The target is a DUF4178 domain-containing protein from a Cloacimonadota bacterium, or possibly one domain of it. The site combines strands with loops rich in aromatic side chains, and the binder is a nanobody.

Target sequence: MLMPLRVGNFWIYGAGFTDDESNLFDGFKIEITGKLEIQYNETEKEVFVFRLSELQGEEWSFLQNVWFNYEDNGLYLYYYNPNTPYEILRVMIHRNPMEIGDEWQSVMNEEASCTENEIEITTNAGMFDCYEITSSNGKGYFCPEVGFVKGLFYIAFWHVINTSLIEYGTTD

Starting nanobody: EVQLVESGGGLVQAGGSLRLFCAASGFTFDDYADAWLRQAPGKRREWVALIYSNGRTLYADSVKDRFTISRDNAKNTVSLQMNSLKPEDTAIYFCAREFAPFGELWGQGTQVTVSS

In silico complex, binder last:
Amino acid sequence: MLMPLRVGNFWIYGAGFTDDESNLFDGFKIEITGKLEIQYNETEKEVFVFRLSELQGEEWSFLQNVWFNYEDNGLYLYYYNPNTPYEILRVMIHRNPMEIGDEWQSVMNEEASCTENEIEITTNAGMFDCYEITSSNGKGYFCPEVGFVKGLFYIAFWHVINTSLIEYGTTD
Amino acid sequence: EVQLVESGGGLVQAGGSLRLFCAASGFTFDDYADAWLRQAPGKRREWVALIYSNGRTLYADSVKDRFTISRDNAKNTVSLQMNSLKPEDTAIYFCAREFAPFGELWGQGTQVTVSS
Repeated sequence: MLMPLRVGNFWIYGAGFTDDESNLFDGFKIEITGKLEIQYNETEKEVFVFRLSELQGEEWSFLQNVWFNYEDNGLYLYYYNPNTPYEILRVMIHRNPMEIGDEWQSVMNEEASCTENEIEITTNAGMFDCYEITSSNGKGYFCPEVGFVKGLFYIAFWHVINTSLIEYGTTD
Repeated sequence: EVQLVESGGGLVQAGGSLRLFCAASGFTFDDYADAWLRQAPGKRREWVALIYSNGRTLYADSVKDRFTISRDNAKNTVSLQMNSLKPEDTAIYFCAREFAPFGELWGQGTQVTVSS
């Protein structure tokens, strides 16, 4: 699995920049804080709750919660349909298992593909062998048993940032 | 039913001010961001101002220091104070609320016209 899902896992990323070179965030943190049961297509699903926070000075300030879990074919984001209250939709973040040439419809109606495997990525958190996911907006790097490490990350209101991993804590 | 309804648009002279309001109704979520966007005739819709759940604000360079976004959580409203208006600010202004990176609720828009 690329992203290890366990309550207590966390990732800290550095400054996030847009394509316009505007610094949106000095840093952000993702934490898995718990689990929820939701209704998706009349089926009860368990999801992990990811808490997203931004760095303000030396303190973390909450931004939002998002919901993820693996299904048989990939990692999915679950979210409320804003046009139909209480309806939950989902979108695939990446395939699982992942193979070069895999294609899927991802966030923002972008077509995403796996374009490389075992590509070495260096960050302040270390060196990792990763899969490369490519979309029209850029590239993102997801590494087995680590998760998202570097590259393109989507955040609220169509903001796309580039960032890299500074620190993380995951367990098996 | 979930709705965003904009109001406060109209005709104003260059250099003048307007305040737009966006009322949200139907349901509440704890984790959302609000934005104002605008679309001028023949142009793409562009973001103008944005306010995150933690209260942080961002502005497009073209409106920075002239426009102010604010939120009243008790009234479930978002507003945009627009000062020193220019003819280039003429557009339909839309309020939007995002619950997830791709789950945005949109209002119907309100026309702002700035005459020279």

Numbering runs sequentially along each chain, without an antibody scheme. All structures and binding changes here are computational predictions, not observations.

## F102T

Problem: In the binder's CDR3 loop, F102 rests against target Y79, V91 and V107. What does F102T do?

Solution: Predicted affinity decreases, and the starting design stays. The variant has no reliable pose, so the cause is uncertain; threonine may give up the ring's contacts without offering a replacement.

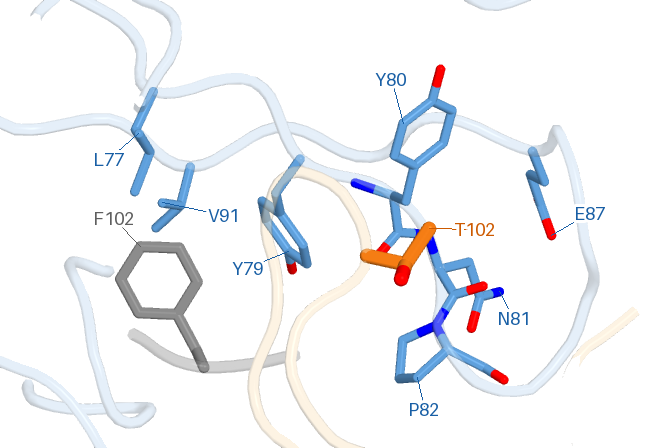
F102T laid onto the earlier pose near target Y79 and V91, with the old side chain gray, the new one orange and target residues blue. These views use one predicted model apiece and draw its polar contacts as dashes; a bond that most other predictions lack is treated as absent in the text.

## F102D

Problem: What if F102D replaces that same ring with an acid?

Solution: Predicted binding is greatly improved, making this the best design so far. D102 still touches target Y79 and V107 and adds a hydrogen bond to the M108 backbone. That bond may be what separates aspartate from both phenylalanine and threonine.

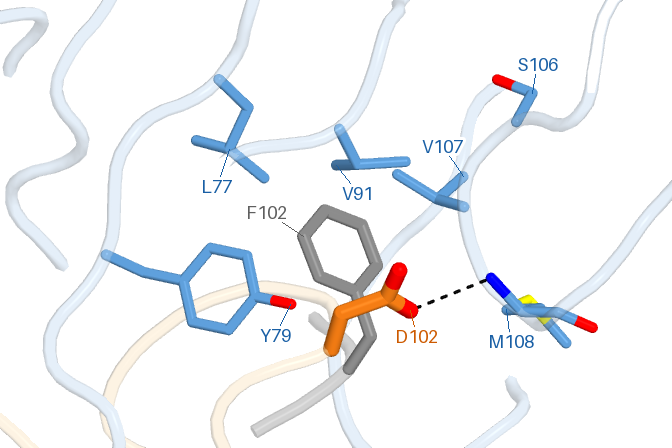
F102D beside target Y79, V107 and M108.

## R56Y

Problem: R56, in CDR2, forms a salt bridge with target E54, touches F25 and hydrogen-bonds to the L24 backbone. How does R56Y fare?

Solution: The modelled interaction gets much weaker, and arginine stays. No dependable pose emerges, but neutral tyrosine cannot form the salt bridge, a likely cost.

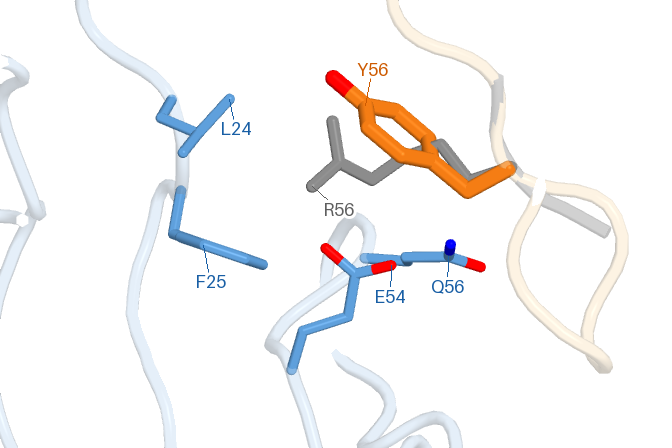
R56Y laid onto the earlier pose near target L24, F25 and E54.

## P101V and G103S

Problem: In CDR3, P101 contacts target L77 and Y154, while G103 grazes Y79, Y80 and P82. What follows from P101V with G103S?

Solution: The predicted effect is strongly negative, and the pair is dropped. The variant cannot be placed with confidence. Replacing rigid proline and flexible glycine may reshape the loop, though either could be responsible.

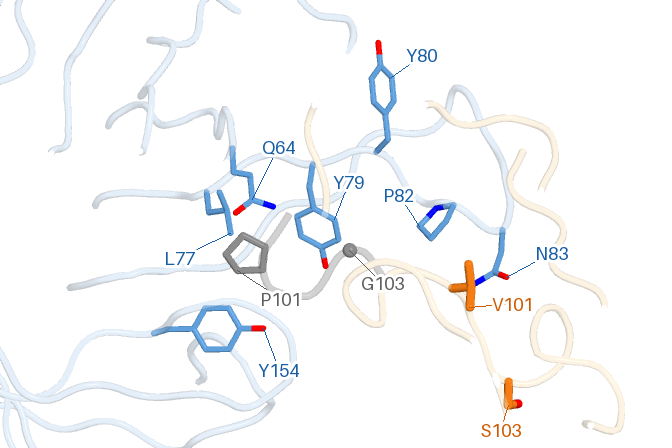
P101V and G103S laid onto the earlier pose near target L77, Y79 and Y154.

## N54M and P101V

Problem: N54, in CDR2, hydrogen-bonds to target E54 and S61, and P101 lies against target L77 and Y154. What about N54M with P101V?

Solution: This is expected to be a much weaker binder and is set aside. Its pose is uncertain, but methionine lacks asparagine's hydrogen-bonding amide, which may contribute.

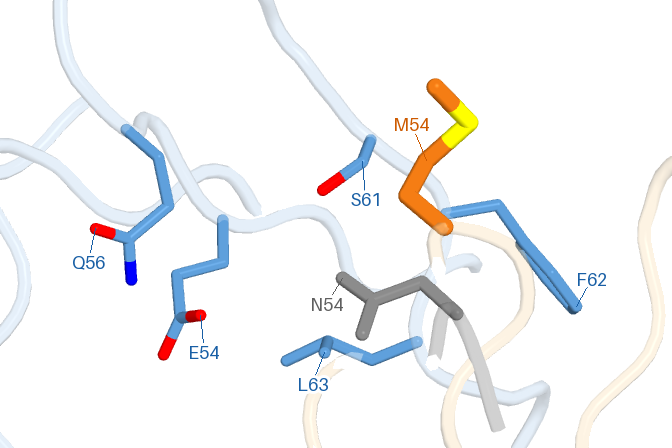
N54M beside target E54, S61 and F62.

## E98Q and G103S

Problem: E98, in CDR3, touches target A156 and F157 and hydrogen-bonds to Y154 and the F157 backbone. Binder G103 skims target Y79, Y80 and P82. What do E98Q and G103S do together?

Solution: Predicted affinity increases, and both carry forward. Q98 keeps the packing without those hydrogen bonds, while S103 meets target Y79 and bonds to the Y80 backbone. Serine may anchor the loop, but neither substitution is tested alone.

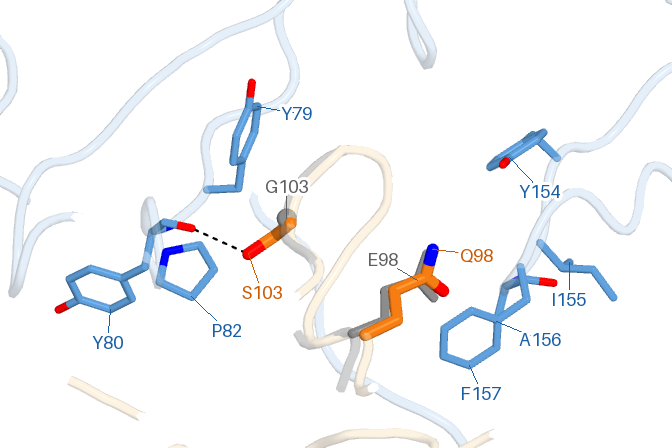
E98Q and G103S with target Y79, Y80, Y154 and F157.

## A35L and A96T

Problem: A35 in CDR1 and A96 in CDR3 both touch target F157. What happens when A35L and A96T enlarge them?

Solution: Predicted binding is sharply reduced, so both alanines remain. There is no trustworthy pose, but crowding near target F157 and W158 is plausible.

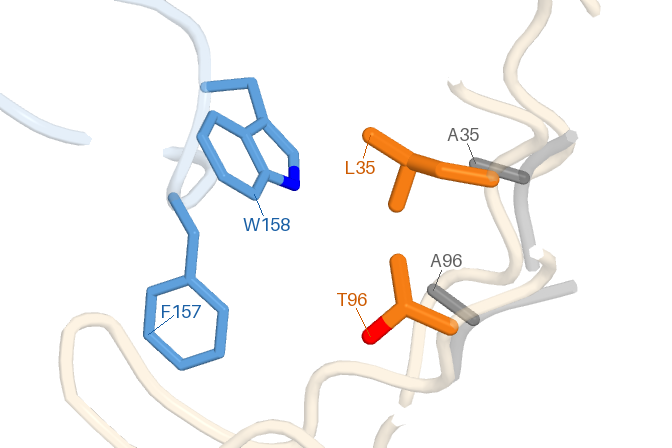
A35L and A96T beside target F157 and W158.

## R56Y alongside Q98 and S103

Problem: Binder R56 still engages target L24, F25 and E54. How does R56Y behave with the updated CDR3?

Solution: Predicted affinity decreases steeply, and the substitution is discarded. Y56 hydrogen-bonds to target E54 and touches Q56, but the salt bridge disappears, as do one hydrogen bond each from binder S53 and N54. A neutral hydroxyl seems a poor replacement for the charge.

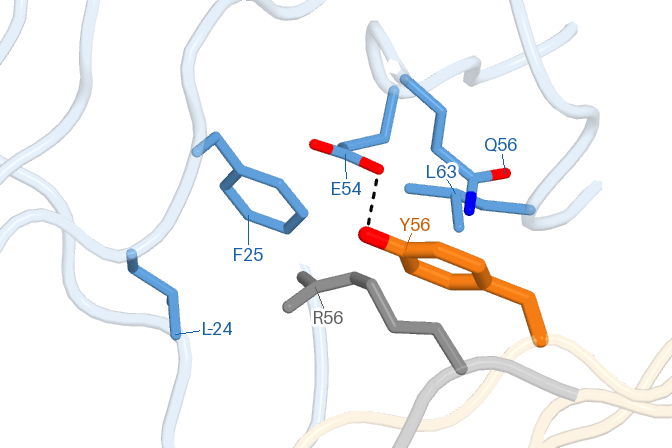
R56Y with target L24, E54 and Q56.

## E104I

Problem: E104, in CDR3, only brushes target P82 and N83. Does E104I change anything?

Solution: Predicted binding is essentially unchanged, and E104 stays. I104 reaches target W158 while binder A96 loses contact with target F157, so gain and loss may cancel.

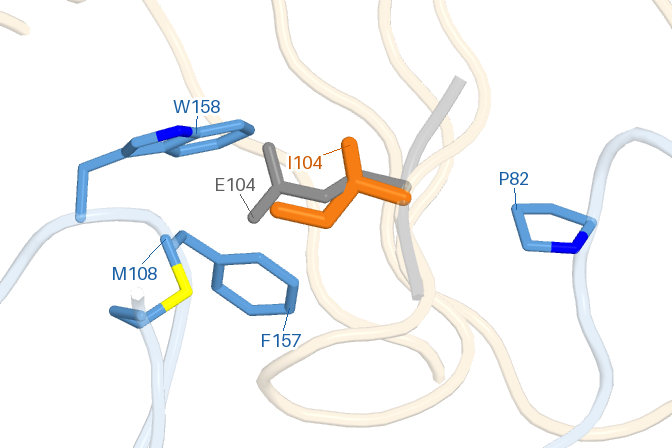
E104I near target P82, F157 and W158.

## L50D and S53P

Problem: In CDR2, L50 leans on target F157, and S53 hydrogen-bonds to the backbone of target L63. What comes of L50D with S53P?

Solution: The modelled interaction gets stronger, and this becomes the best design so far. D50 contacts target W158 and hydrogen-bonds to H159, while P53 trades serine's bond for packing against target F62 and L63. Either the polar partnership or proline's nonpolar ring could explain the gain.

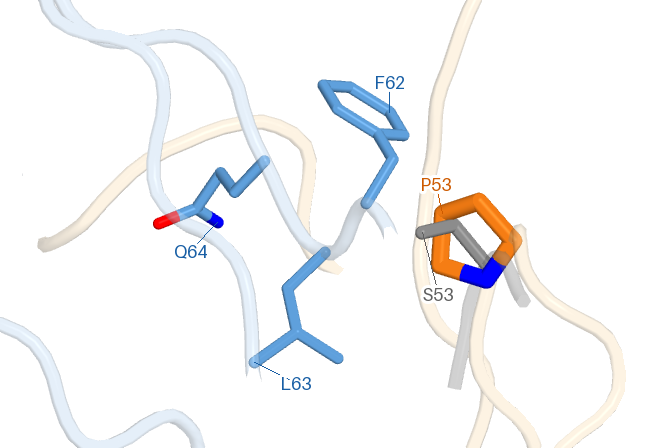
S53P beside target F62, L63 and Q64.

## A33I and P101V

Problem: A33, in CDR1, contacts target F157 and W158, and P101 now sits against target V66, L77 and I155. How do A33I and P101V fare?

Solution: The predicted effect is negative, and neither is kept. Although larger, I33 makes only glancing contacts, and V101 shifts to target V107 and Y154. The branched side chains may fit this surface less closely.

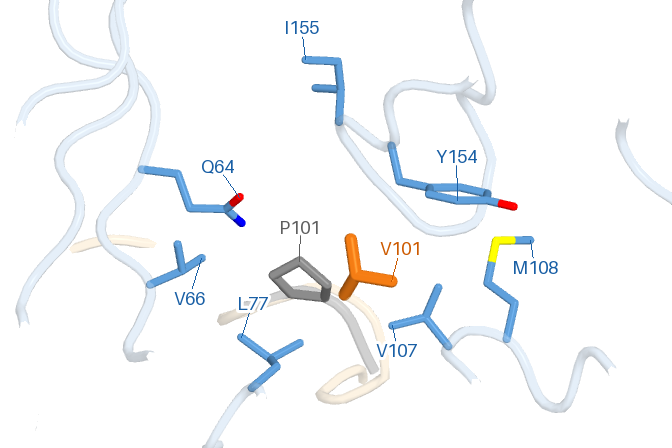
P101V among target V66, L77, V107 and Y154.

## A33I and R56Y

Problem: Binder A33 touches target F157 and W158, while R56 bonds to target L24 and E54. What does A33I with R56Y do?

Solution: Predicted binding is greatly reduced, and the pair is dropped. I33 hardly meets the target, and Y56 lies against target E54 and Q56 without arginine's bonds. Given its earlier results, R56Y probably accounts for much of the loss.

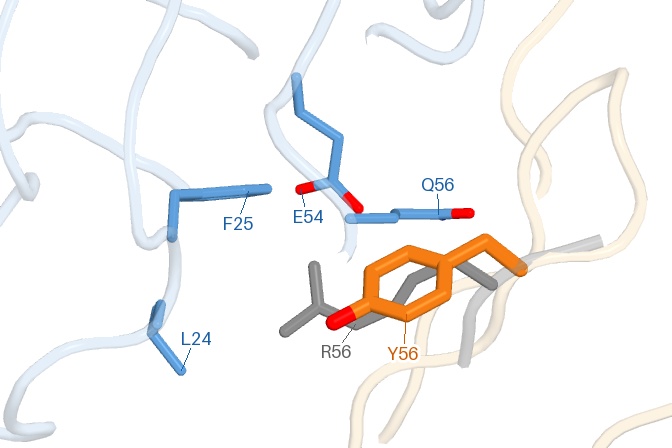
R56Y near target L24, F25, E54 and Q56.

## D50L and D102F

Problem: Binder D50 contacts target W158 and H159, and D102 contacts target Y79, V107 and M108. What if D50L and D102F restore the starting residues?

Solution: A much weaker binder is expected, so both aspartates stay. L50 touches target W158 and F102 touches target L77, V107 and M108, but the hydrogen bonds to H159 and M108 are gone. Hydrophobic contact apparently does not compensate.

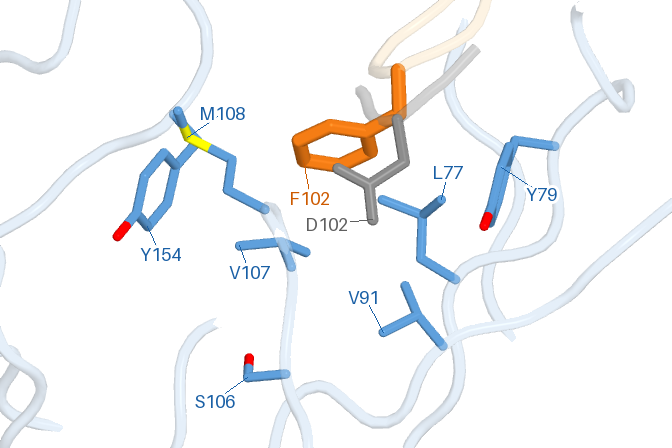
D102F among target L77, Y79, V107 and M108.

## R56Y alongside D50 and P53

Problem: In the updated CDR2, R56 retains its bonds to target L24 and E54. What does R56Y alone do here?

Solution: The modelled interaction gets far weaker, and R56 remains. Y56 preserves the hydrogen bond to target L24 and touches F25, E54 and Q56, which points to the missing salt bridge as the likely cause.

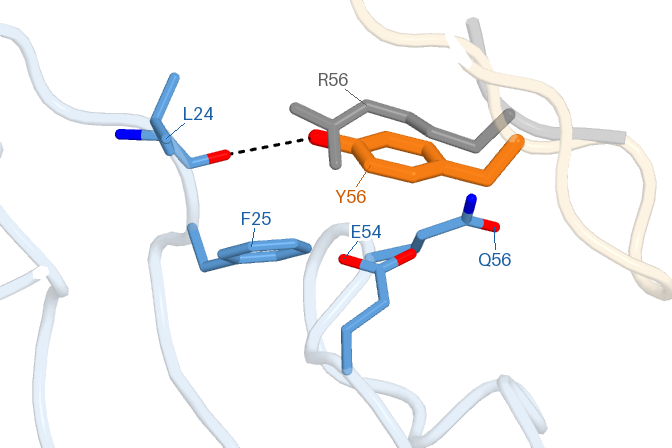
R56Y beside target L24, F25, E54 and Q56.

## N54M and P101V alongside D50 and P53

Problem: Binder N54 now hydrogen-bonds to target E54, S61 and the F62 backbone, and P101 contacts target V66, L77 and I155. How does N54M with P101V fare in this setting?

Solution: Predicted affinity decreases, and neither is adopted. M54 keeps only a packing contact with target F62, and V101 touches only target V107. Lost hydrogen bonds and altered loop packing may both matter.

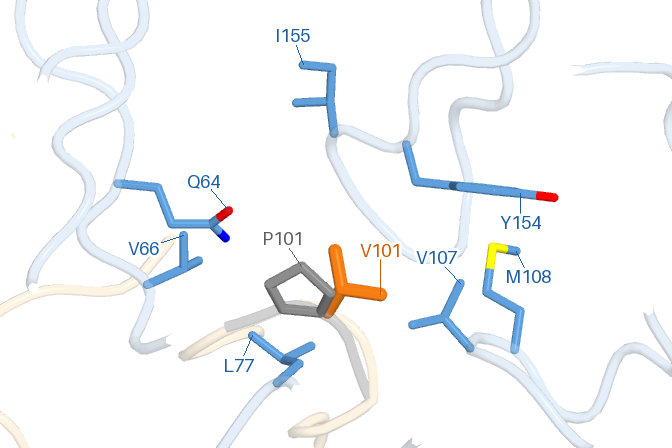
P101V near target V66, L77, V107 and I155.

## What this target wants

The best design overall carries L50D, S53P, E98Q, F102D and G103S, and is expected to be a much stronger binder than the starting nanobody.

Final sequence: EVQLVESGGGLVQAGGSLRLFCAASGFTFDDYADAWLRQAPGKRREWVADIYPNGRTLYADSVKDRFTISRDNAKNTVSLQMNSLKPEDTAIYFCARQFAPDSELWGQGTQVTVSS

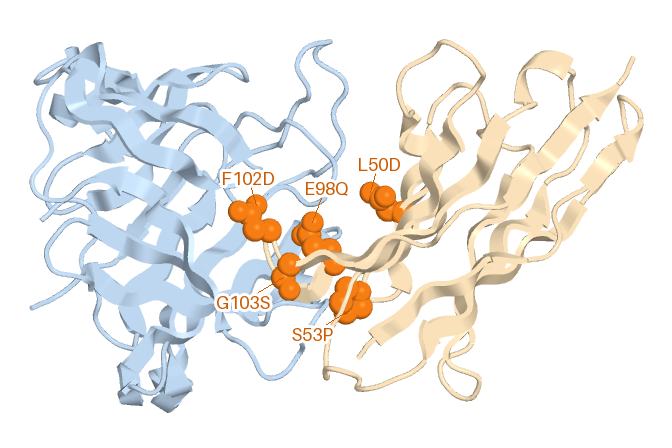
The final complex, with the target pale blue, the binder pale orange and the side chains that differ from the start as orange spheres.

The predictions favor well-placed polar groups amid this site's hydrophobic residues. The clearest cases are binder R56, paired with target E54, and binder D102, bonded to the backbone of target M108. Support for binder D50, P53, N54, Q98 and S103 comes only from paired substitutions. In the final model, proline supplies nonpolar packing and the other four supply hydrogen bonds.

Around target F157 and W158, the predictions favor small alanines at binder positions 33, 35 and 96, and they favor proline at 101 against target V66, L77 and I155, again on paired evidence. They argue against tyrosine at 56, threonine or phenylalanine at 102, and combinations that enlarge those alanines or introduce methionine at 54 or valine at 101.